# Binder substitutions against a bacterial BRCT domain-containing protein

The target is a BRCT domain-containing protein from Bacteria.

Target sequence: MNIRIQNFGENLLNRPSGREAFLMAKAYIFKDIKPTEEIVLDFEEIKVMTPSWLDEFITGIKTEFNNELKYINTENPSVSASLKTILV

Starting minibinder sequence: PSYPERVRAFKRRAKVDLLILLSMYMAQTLRRTGRKEVTEEELENAIDKIVNILYDEAKDENLDLTKEEIKKYVKKYIKENEKAIQEMLNKMMQ

Structure prediction before any mutation:
């Protein structure tokens, strides 16, 4: 399952919007996800992301789903910094 | 985790949020104006926006931090991290 993070916006700045994005994904994207599916987070075309937004989104996924997470197109400087902060 | 530990964790995350948000607001301002540096007024406006974001996040985490306390922390960070801010800003302008 490939998830284009840009669908939640190009500027992903705060914890409440990260929580809202996860609740939307849970309701509409992950609704029928199979436990064997890999969740691929695609950061293509993201302009700005903060660790707070990313933490809420990823923590939501990890709390309610056991699917393996992968990250692609992470070259944006704020995406890279956010991932380093959250995943260390 | 204890309340002091939660405050410390919040501040650690807030440092990276702050770096990214400040650099973003500065980049937006420089693109809009064509100048090489933001003015003091433009910087203060960016600081106020960041303080509002961090204040809302602190309330959401049940942290009893005032906007005044958060603004002091933000200004201290900027003084101590000018090089890191300039480096992130340069990357965002590329």
């Amino acid at each position: 399952m490939n998830i284009r993070i840009q669908n939640f916006g190009e500027n992903l700045l705060n914890r409440p919007s990260g929580r809202e994005a996860f609740l939307m994904a849970k309701a509409y994207i992950f609704k029928d996800i199979k436990p064997t599916e890999e969740i691929v987070l695609d950061f293509e075309e993201i302009k700005v992301m903060t660790p707070s937004w990313l933490d809420e989104f990823i923590t939501g996924i990890k709390t309610e789903f056991n699917n393996e997470l992968k990250y692609i197109n992470t070259e944006n400087p704020s995406v890279s910094a956010s991932l380093k902060t959250i995943l260390v | 985790p204890s309340y002091p530990e939660r405050v410390r964790a919040f501040k650690r995350r807030a440092k990276v949020d702050l770096l990214i948000l400040l650099s973003m607001y500065m980049a937006q301002t420089l693109r809009r104006t064509g100048r090489k540096e933001v003015t003091e007024e433009e910087l203060e406006n960016a600081i106020d926006k960041i303080v509002n974001i961090l204040y809302d996040e602190a309330k959401d985490e049940n942290l009893d931090l005032t906007k005044e306390e958060i603004k002091k922390y933000v200004k201290k960070y900027i003084k101590e991290n000018e090089k890191a801010i300039q480096e992130m800003l340069n990357k965002m302008m590329q």

All structures and binding effects described here are computed estimates that would need confirmation by experiment.

## 1. Mutant L21H

With L21H, predicted binding comes out about equal to the running best, here the starting design. In binder helix 1, His21 keeps leucine's contacts with target Leu13 and Thr50 and adds a hydrogen bond to the Leu13 backbone. This brings no evident benefit, and Leu21 stays.

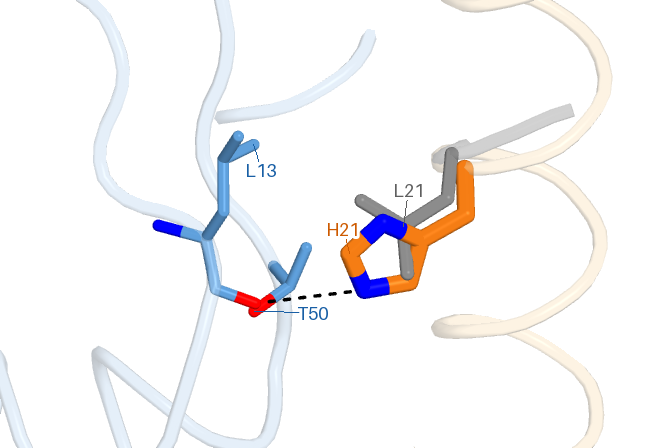
L21H, with the old side chain in gray, the new one in orange, and target Leu13 and Thr50 in blue. Dashes in these pictures mark polar contacts in a single prediction; the text follows the consensus of the predictions, so the two can differ.

## 2. Mutant D17N

Checked in silico, D17N looks neutral. Like aspartate, Asn17 in binder helix 1 hydrogen-bonds to target Ser52, including its backbone, which suggests that the negative charge is dispensable. Asp17 is retained.

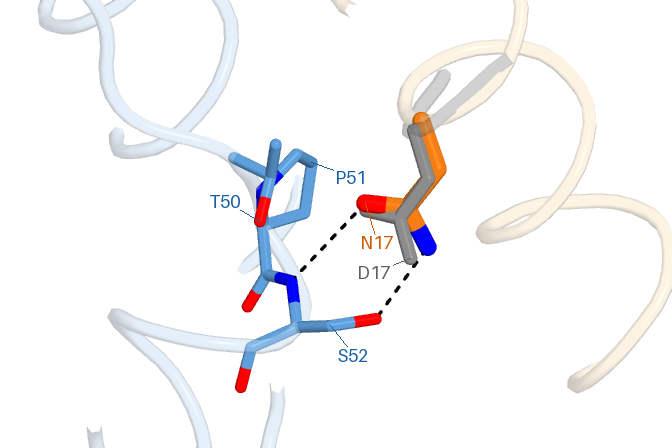
D17N with target Thr50, Pro51 and Ser52.

## 3. Mutant E57K

Given E57K, the mutant is expected to fall short of the running best in binding. Glu57, in binder helix 2, rests against target Asn14 and Arg15 and hydrogen-bonds to Ser52 and the Arg15 backbone. Lysine loses these contacts and brings a probably repulsive positive charge near Arg15. It is not adopted.

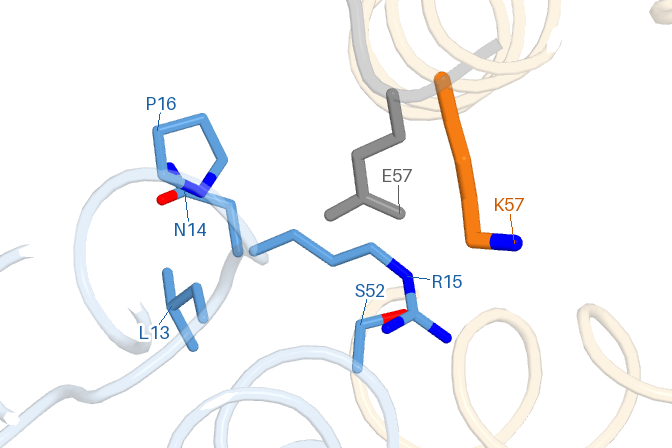
E57K with target Asn14, Arg15 and Ser52.

## 4. Mutant D17H

Per the model, binding after D17H moves sharply downward from the running best. His17 preserves the hydrogen bonds to target Ser52 and presses against Thr50, Pro51 and Ser52, while binder Leu21 loses contact with target Leu13. The ring may crowd the site, and Asp17 stays.

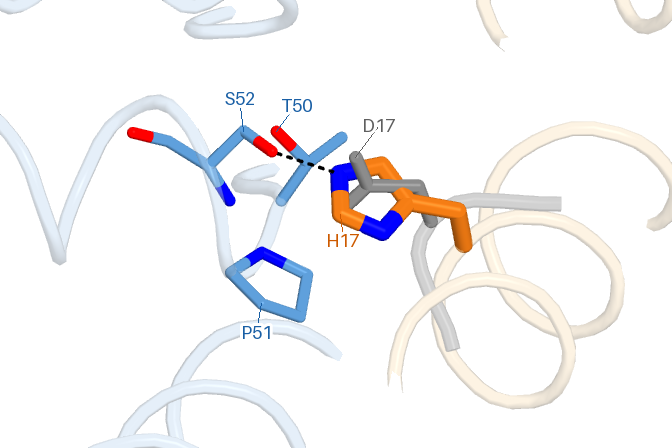
D17H beside target Thr50, Pro51 and Ser52.

## 5. Mutant D17Y

With D17Y, computed binding comes out far weaker than for the running best. The mutant cannot be placed reliably on the target, so its contacts are unknown. Tyrosine is plausibly too large for aspartate's place at target Ser52, and it is discarded.

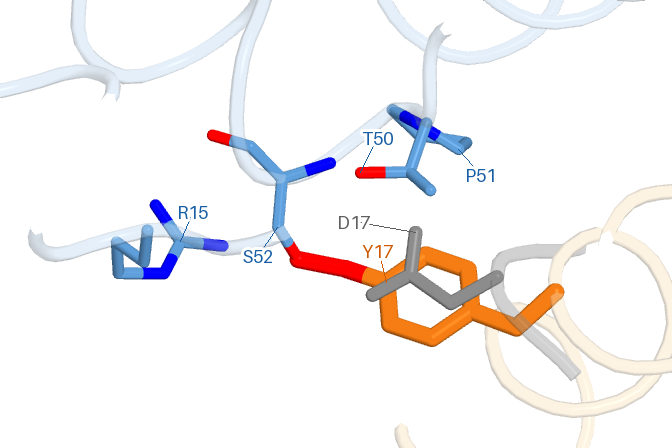
D17Y with target Arg15, Thr50, Pro51 and Ser52.

## 6. Mutant I20W

Checked in silico, I20W looks like a major downgrade. Ile20, in binder helix 1, nestles against target Thr50, Pro51 and Ser78, whereas tryptophan yields no dependable bound arrangement. The indole may not fit this space, and Ile20 is kept.

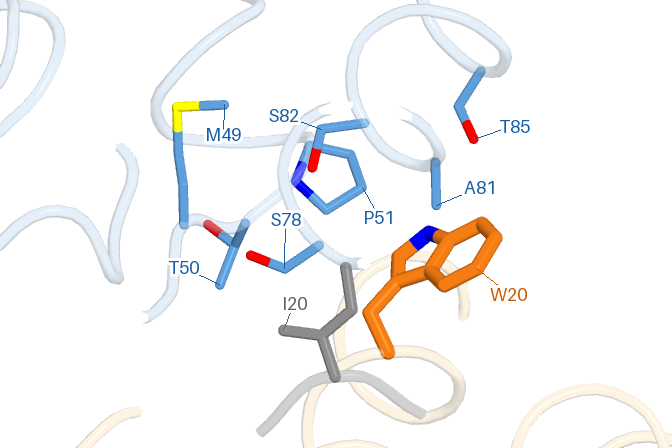
I20W among target Met49, Thr50, Pro51 and Ser78.

## 7. Mutant E57R

Given E57R, the mutant is expected to bind far less well than the running best. Its placement is uncertain, but a long cationic side chain would probably repel target Arg15 and forfeit glutamate's hydrogen bonds, as lysine appears to do. Arginine is set aside.

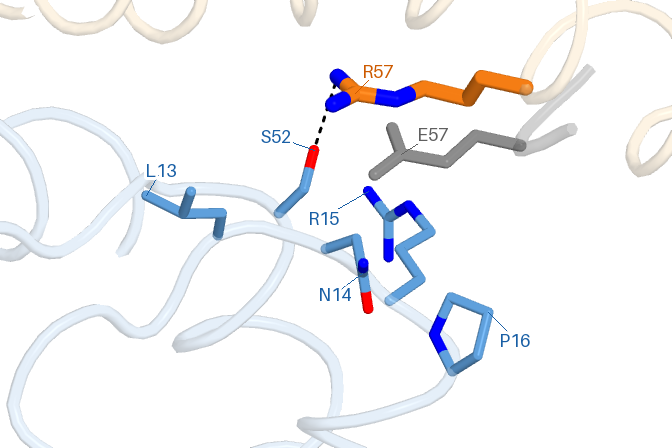
E57R near target Asn14, Arg15 and Ser52.

## 8. Mutant M88L

Modelled binding after M88L drops steeply relative to the running best. Met88, in binder helix 3, lies against target Pro77, which leucine only grazes. The shorter, branched side chain seems to lack the necessary reach, and Met88 remains.

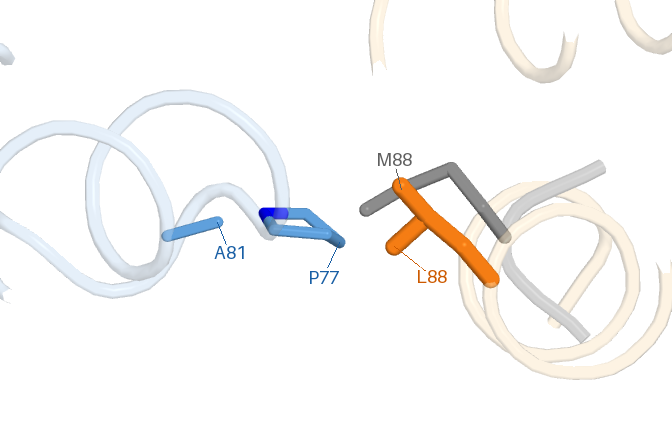
M88L with target Pro77 and Ala81.

## 9. Mutant I20K

With I20K, predicted binding is much weaker than for the running best. No trustworthy complex emerges. Burying a charge where isoleucine meets target Thr50, Pro51 and Ser78 is likely to be costly, and lysine is not carried forward.

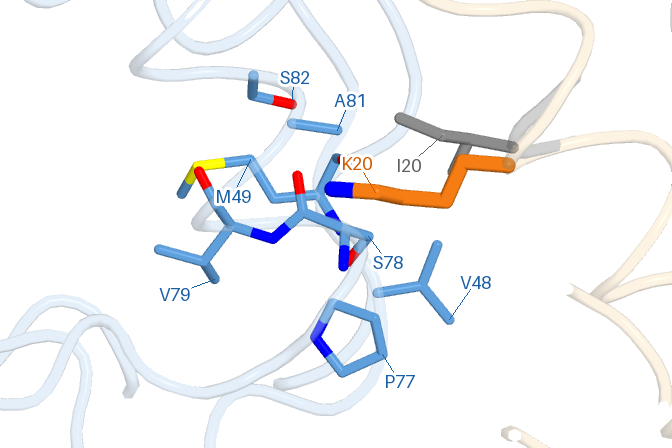
I20K laid onto the earlier design's pose, with target Met49, Ser78, Ala81 and Ser82.

## 10. Mutant I20G

Evaluated computationally, I20G looks like a severe setback, and the binding geometry is unresolved. Glycine removes the side chain that contacts target Thr50, Pro51 and Ser78, and its flexibility may also destabilize the helix. Ile20 stays.

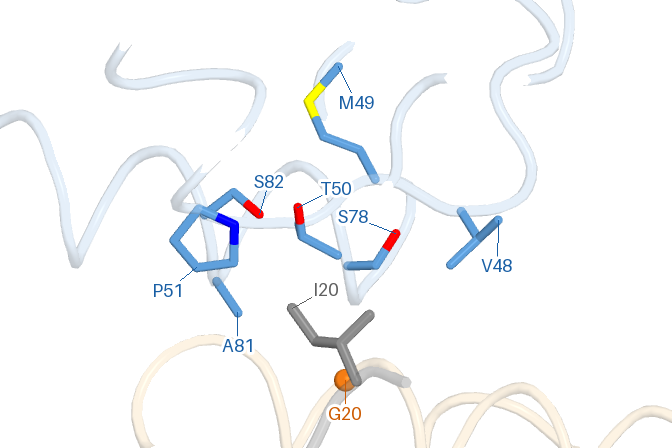
I20G with target Met49, Thr50, Pro51 and Ser78.

## 11. Mutant M88F

Given M88F, the mutant is expected to roughly equal the running best in binding. Phe88 maintains the contact with target Pro77 and extends to Ser78 and Ala81. Together with the leucine result, this suggests that reaching Pro77 matters more than covering extra surface. Met88 is retained.

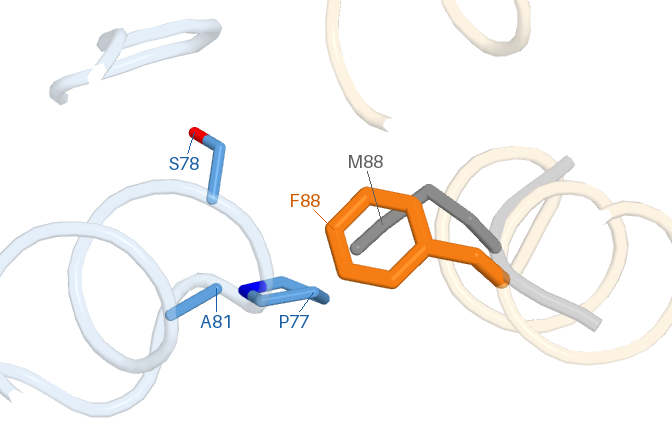
M88F beside target Pro77, Ser78 and Ala81.

## 12. Mutant K91M

Per the model, binding after K91M moves neither up nor down appreciably. Either side chain in binder helix 3 leans on target Pro77, so the contact probably relies on lysine's aliphatic stem more than its charge. The running best is unchanged.

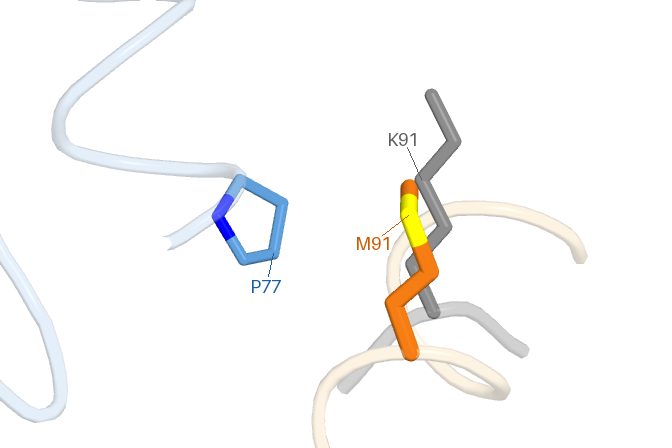
K91M with target Pro77.

## 13. Mutant I20L

With I20L, computed binding comes out far below the running best, and the mutant has no reliable bound orientation. Leucine matches isoleucine in size and hydrophobicity, so the fit against target Thr50, Pro51 and Ser78 appears to depend on where the side chain branches. Ile20 is kept.

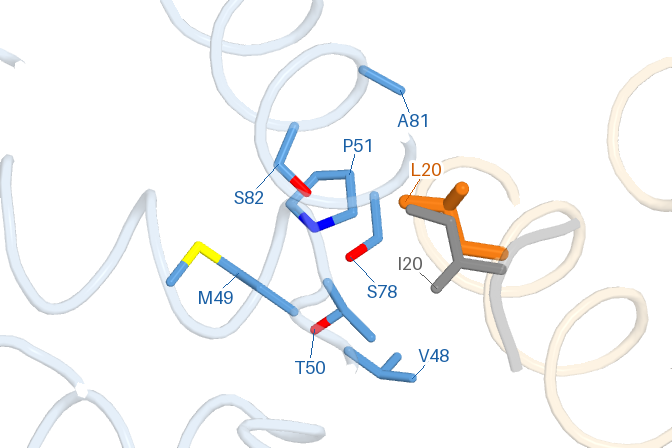
I20L among target Met49, Thr50, Pro51 and Ser78.

## 14. Mutant D60M

Checked in silico, D60M looks like an upgrade. Asp60, in binder helix 2, makes no persistent target contact, whereas Met60 settles against target Arg15 and Pro16. Its flexible, nonpolar side chain plausibly suits the proline ring and arginine's aliphatic stem. This mutant becomes the running best.

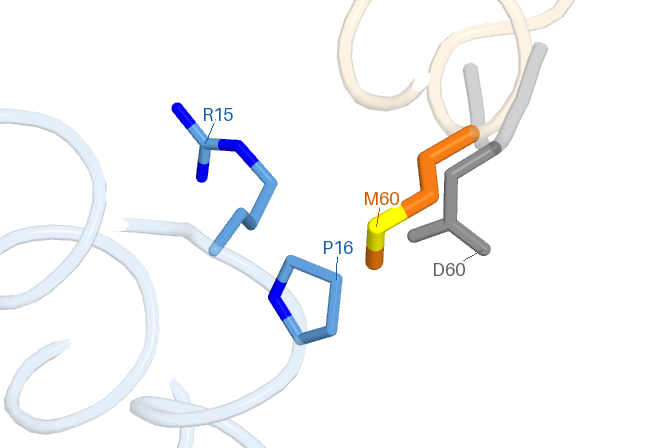
D60M with target Arg15 and Pro16.

## 15. Mutant I20Y

Given I20Y, binding is expected to fall far short of the running best, in which Ile20 contacts target Met49, Thr50 and Ser78. The tyrosine mutant cannot be positioned with confidence. As with tryptophan, aromatic bulk is a likely cause, and the substitution is dropped.

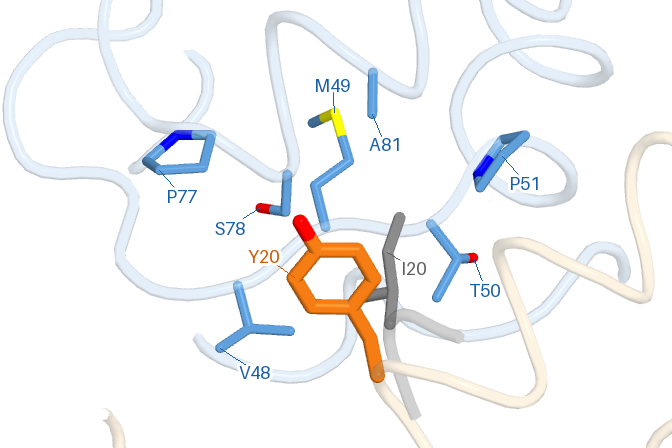
I20Y near target Met49, Thr50, Pro51 and Ser78.

## 16. Mutant L18T

Modelled binding after L18T moves upward relative to the running best. Neither residue at this helix 1 position steadily touches the target, so direct contacts do not explain the gain. Elsewhere, binder Arg13 gains packing and a salt bridge with target Asp55, and binder Glu61 now packs against target Arg15, possibly through a small shift of the helices. L18T joins D60M in the running best.

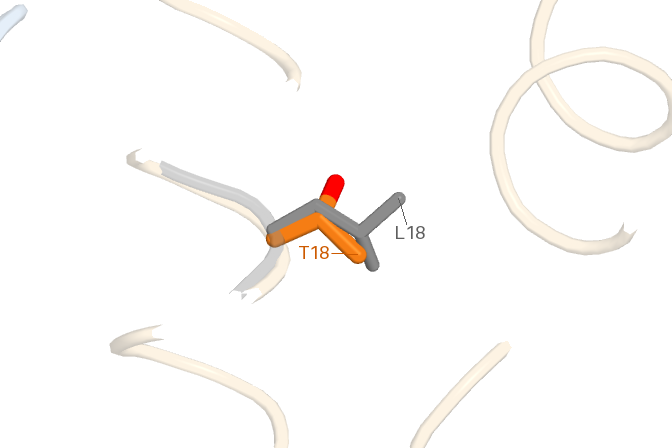
L18T, with no target residue close enough to be drawn.

## 17. Mutant D17L

With D17L, predicted binding comes out far weaker than for the running best. Leu17 touches target Thr50 and Pro51 but cannot reproduce aspartate's hydrogen bonds to Ser52, and binder Arg13 loses its salt bridge to target Asp55. Nonpolar contact seems a poor replacement for these interactions, and Asp17 stays.

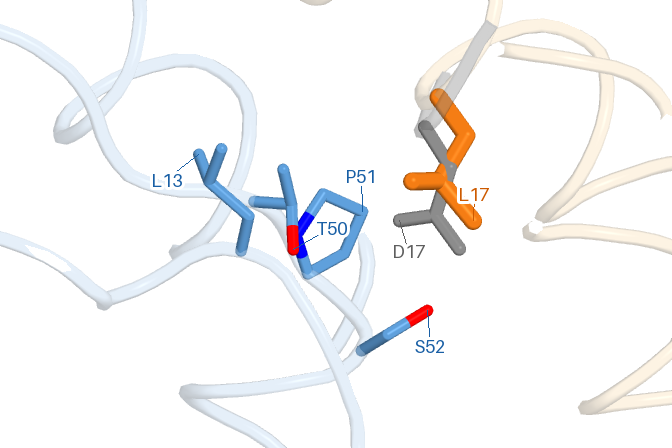
D17L with target Leu13, Thr50, Pro51 and Ser52.

## 18. Mutant V16F

Evaluated computationally, V16F looks like a downgrade. Val16, in binder helix 1, sits against target Pro51, Ala81 and Thr85. Phenylalanine loses the Ala81 contact, and binder Ile20 parts from target Met49, perhaps because the ring holds the helix away. Val16 is retained.

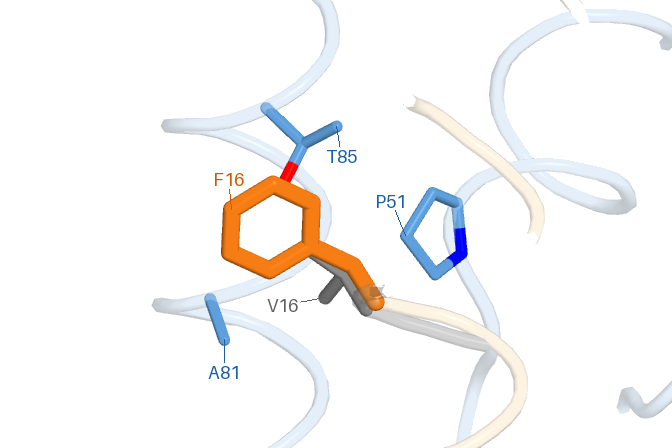
V16F beside target Pro51, Ala81 and Thr85.

## 19. Mutant E57N

Given E57N, the mutant is expected to far surpass the running best in binding. Asn57 keeps glutamate's packing against target Arg15 and its hydrogen bonds to Ser52 and the Arg15 backbone, while binder Asp17 gains contact with target Pro51. Such similar contacts hardly explain so large a gain, though a shorter, neutral side chain may be cheaper to bury and avoid repelling Asp17. E57N is carried forward.

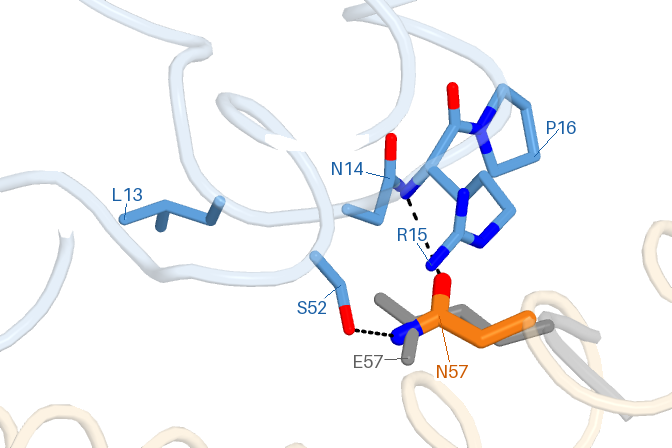
E57N with target Asn14, Arg15 and Ser52.

## Final design and target preferences

The best design overall combines L18T, E57N and D60M. It has a confidently modelled interface and is predicted to bind far better than the start.

Final sequence: PSYPERVRAFKRRAKVDTLILLSMYMAQTLRRTGRKEVTEEELENAIDKIVNILYDNAKMENLDLTKEEIKKYVKKYIKENEKAIQEMLNKMMQ

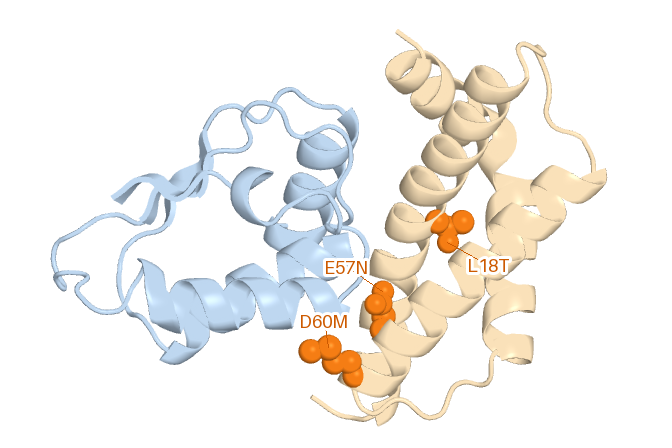
The final complex, with the target in pale blue, the binder in pale orange and side chains that differ from the start as orange spheres.

In binder helix 1, the predictions favor a close steric fit: isoleucine at position 20 against target Met49, Thr50 and Ser78, valine at 16, and a compact hydrogen-bonding residue, aspartate or asparagine, at 17 facing target Ser52. Binder Leu21 and Met24 cover target Leu13, with histidine tolerated at 21. Threonine is preferred to leucine at 18, apparently indirectly.

In helix 2, they favor asparagine at 57 for hydrogen bonding and methionine at 60, which in the final complex contacts target Arg15, Pro16, Arg19 and Glu56. Binder Glu61 forms a salt bridge with target Arg15. In helix 3, side chains should reach target Pro77, as methionine or phenylalanine does at 88 and lysine or methionine at 91.

The predictions disfavor every tested replacement of binder Ile20, rings or leucine at 17, phenylalanine at 16, positive charge at 57 and leucine at 88.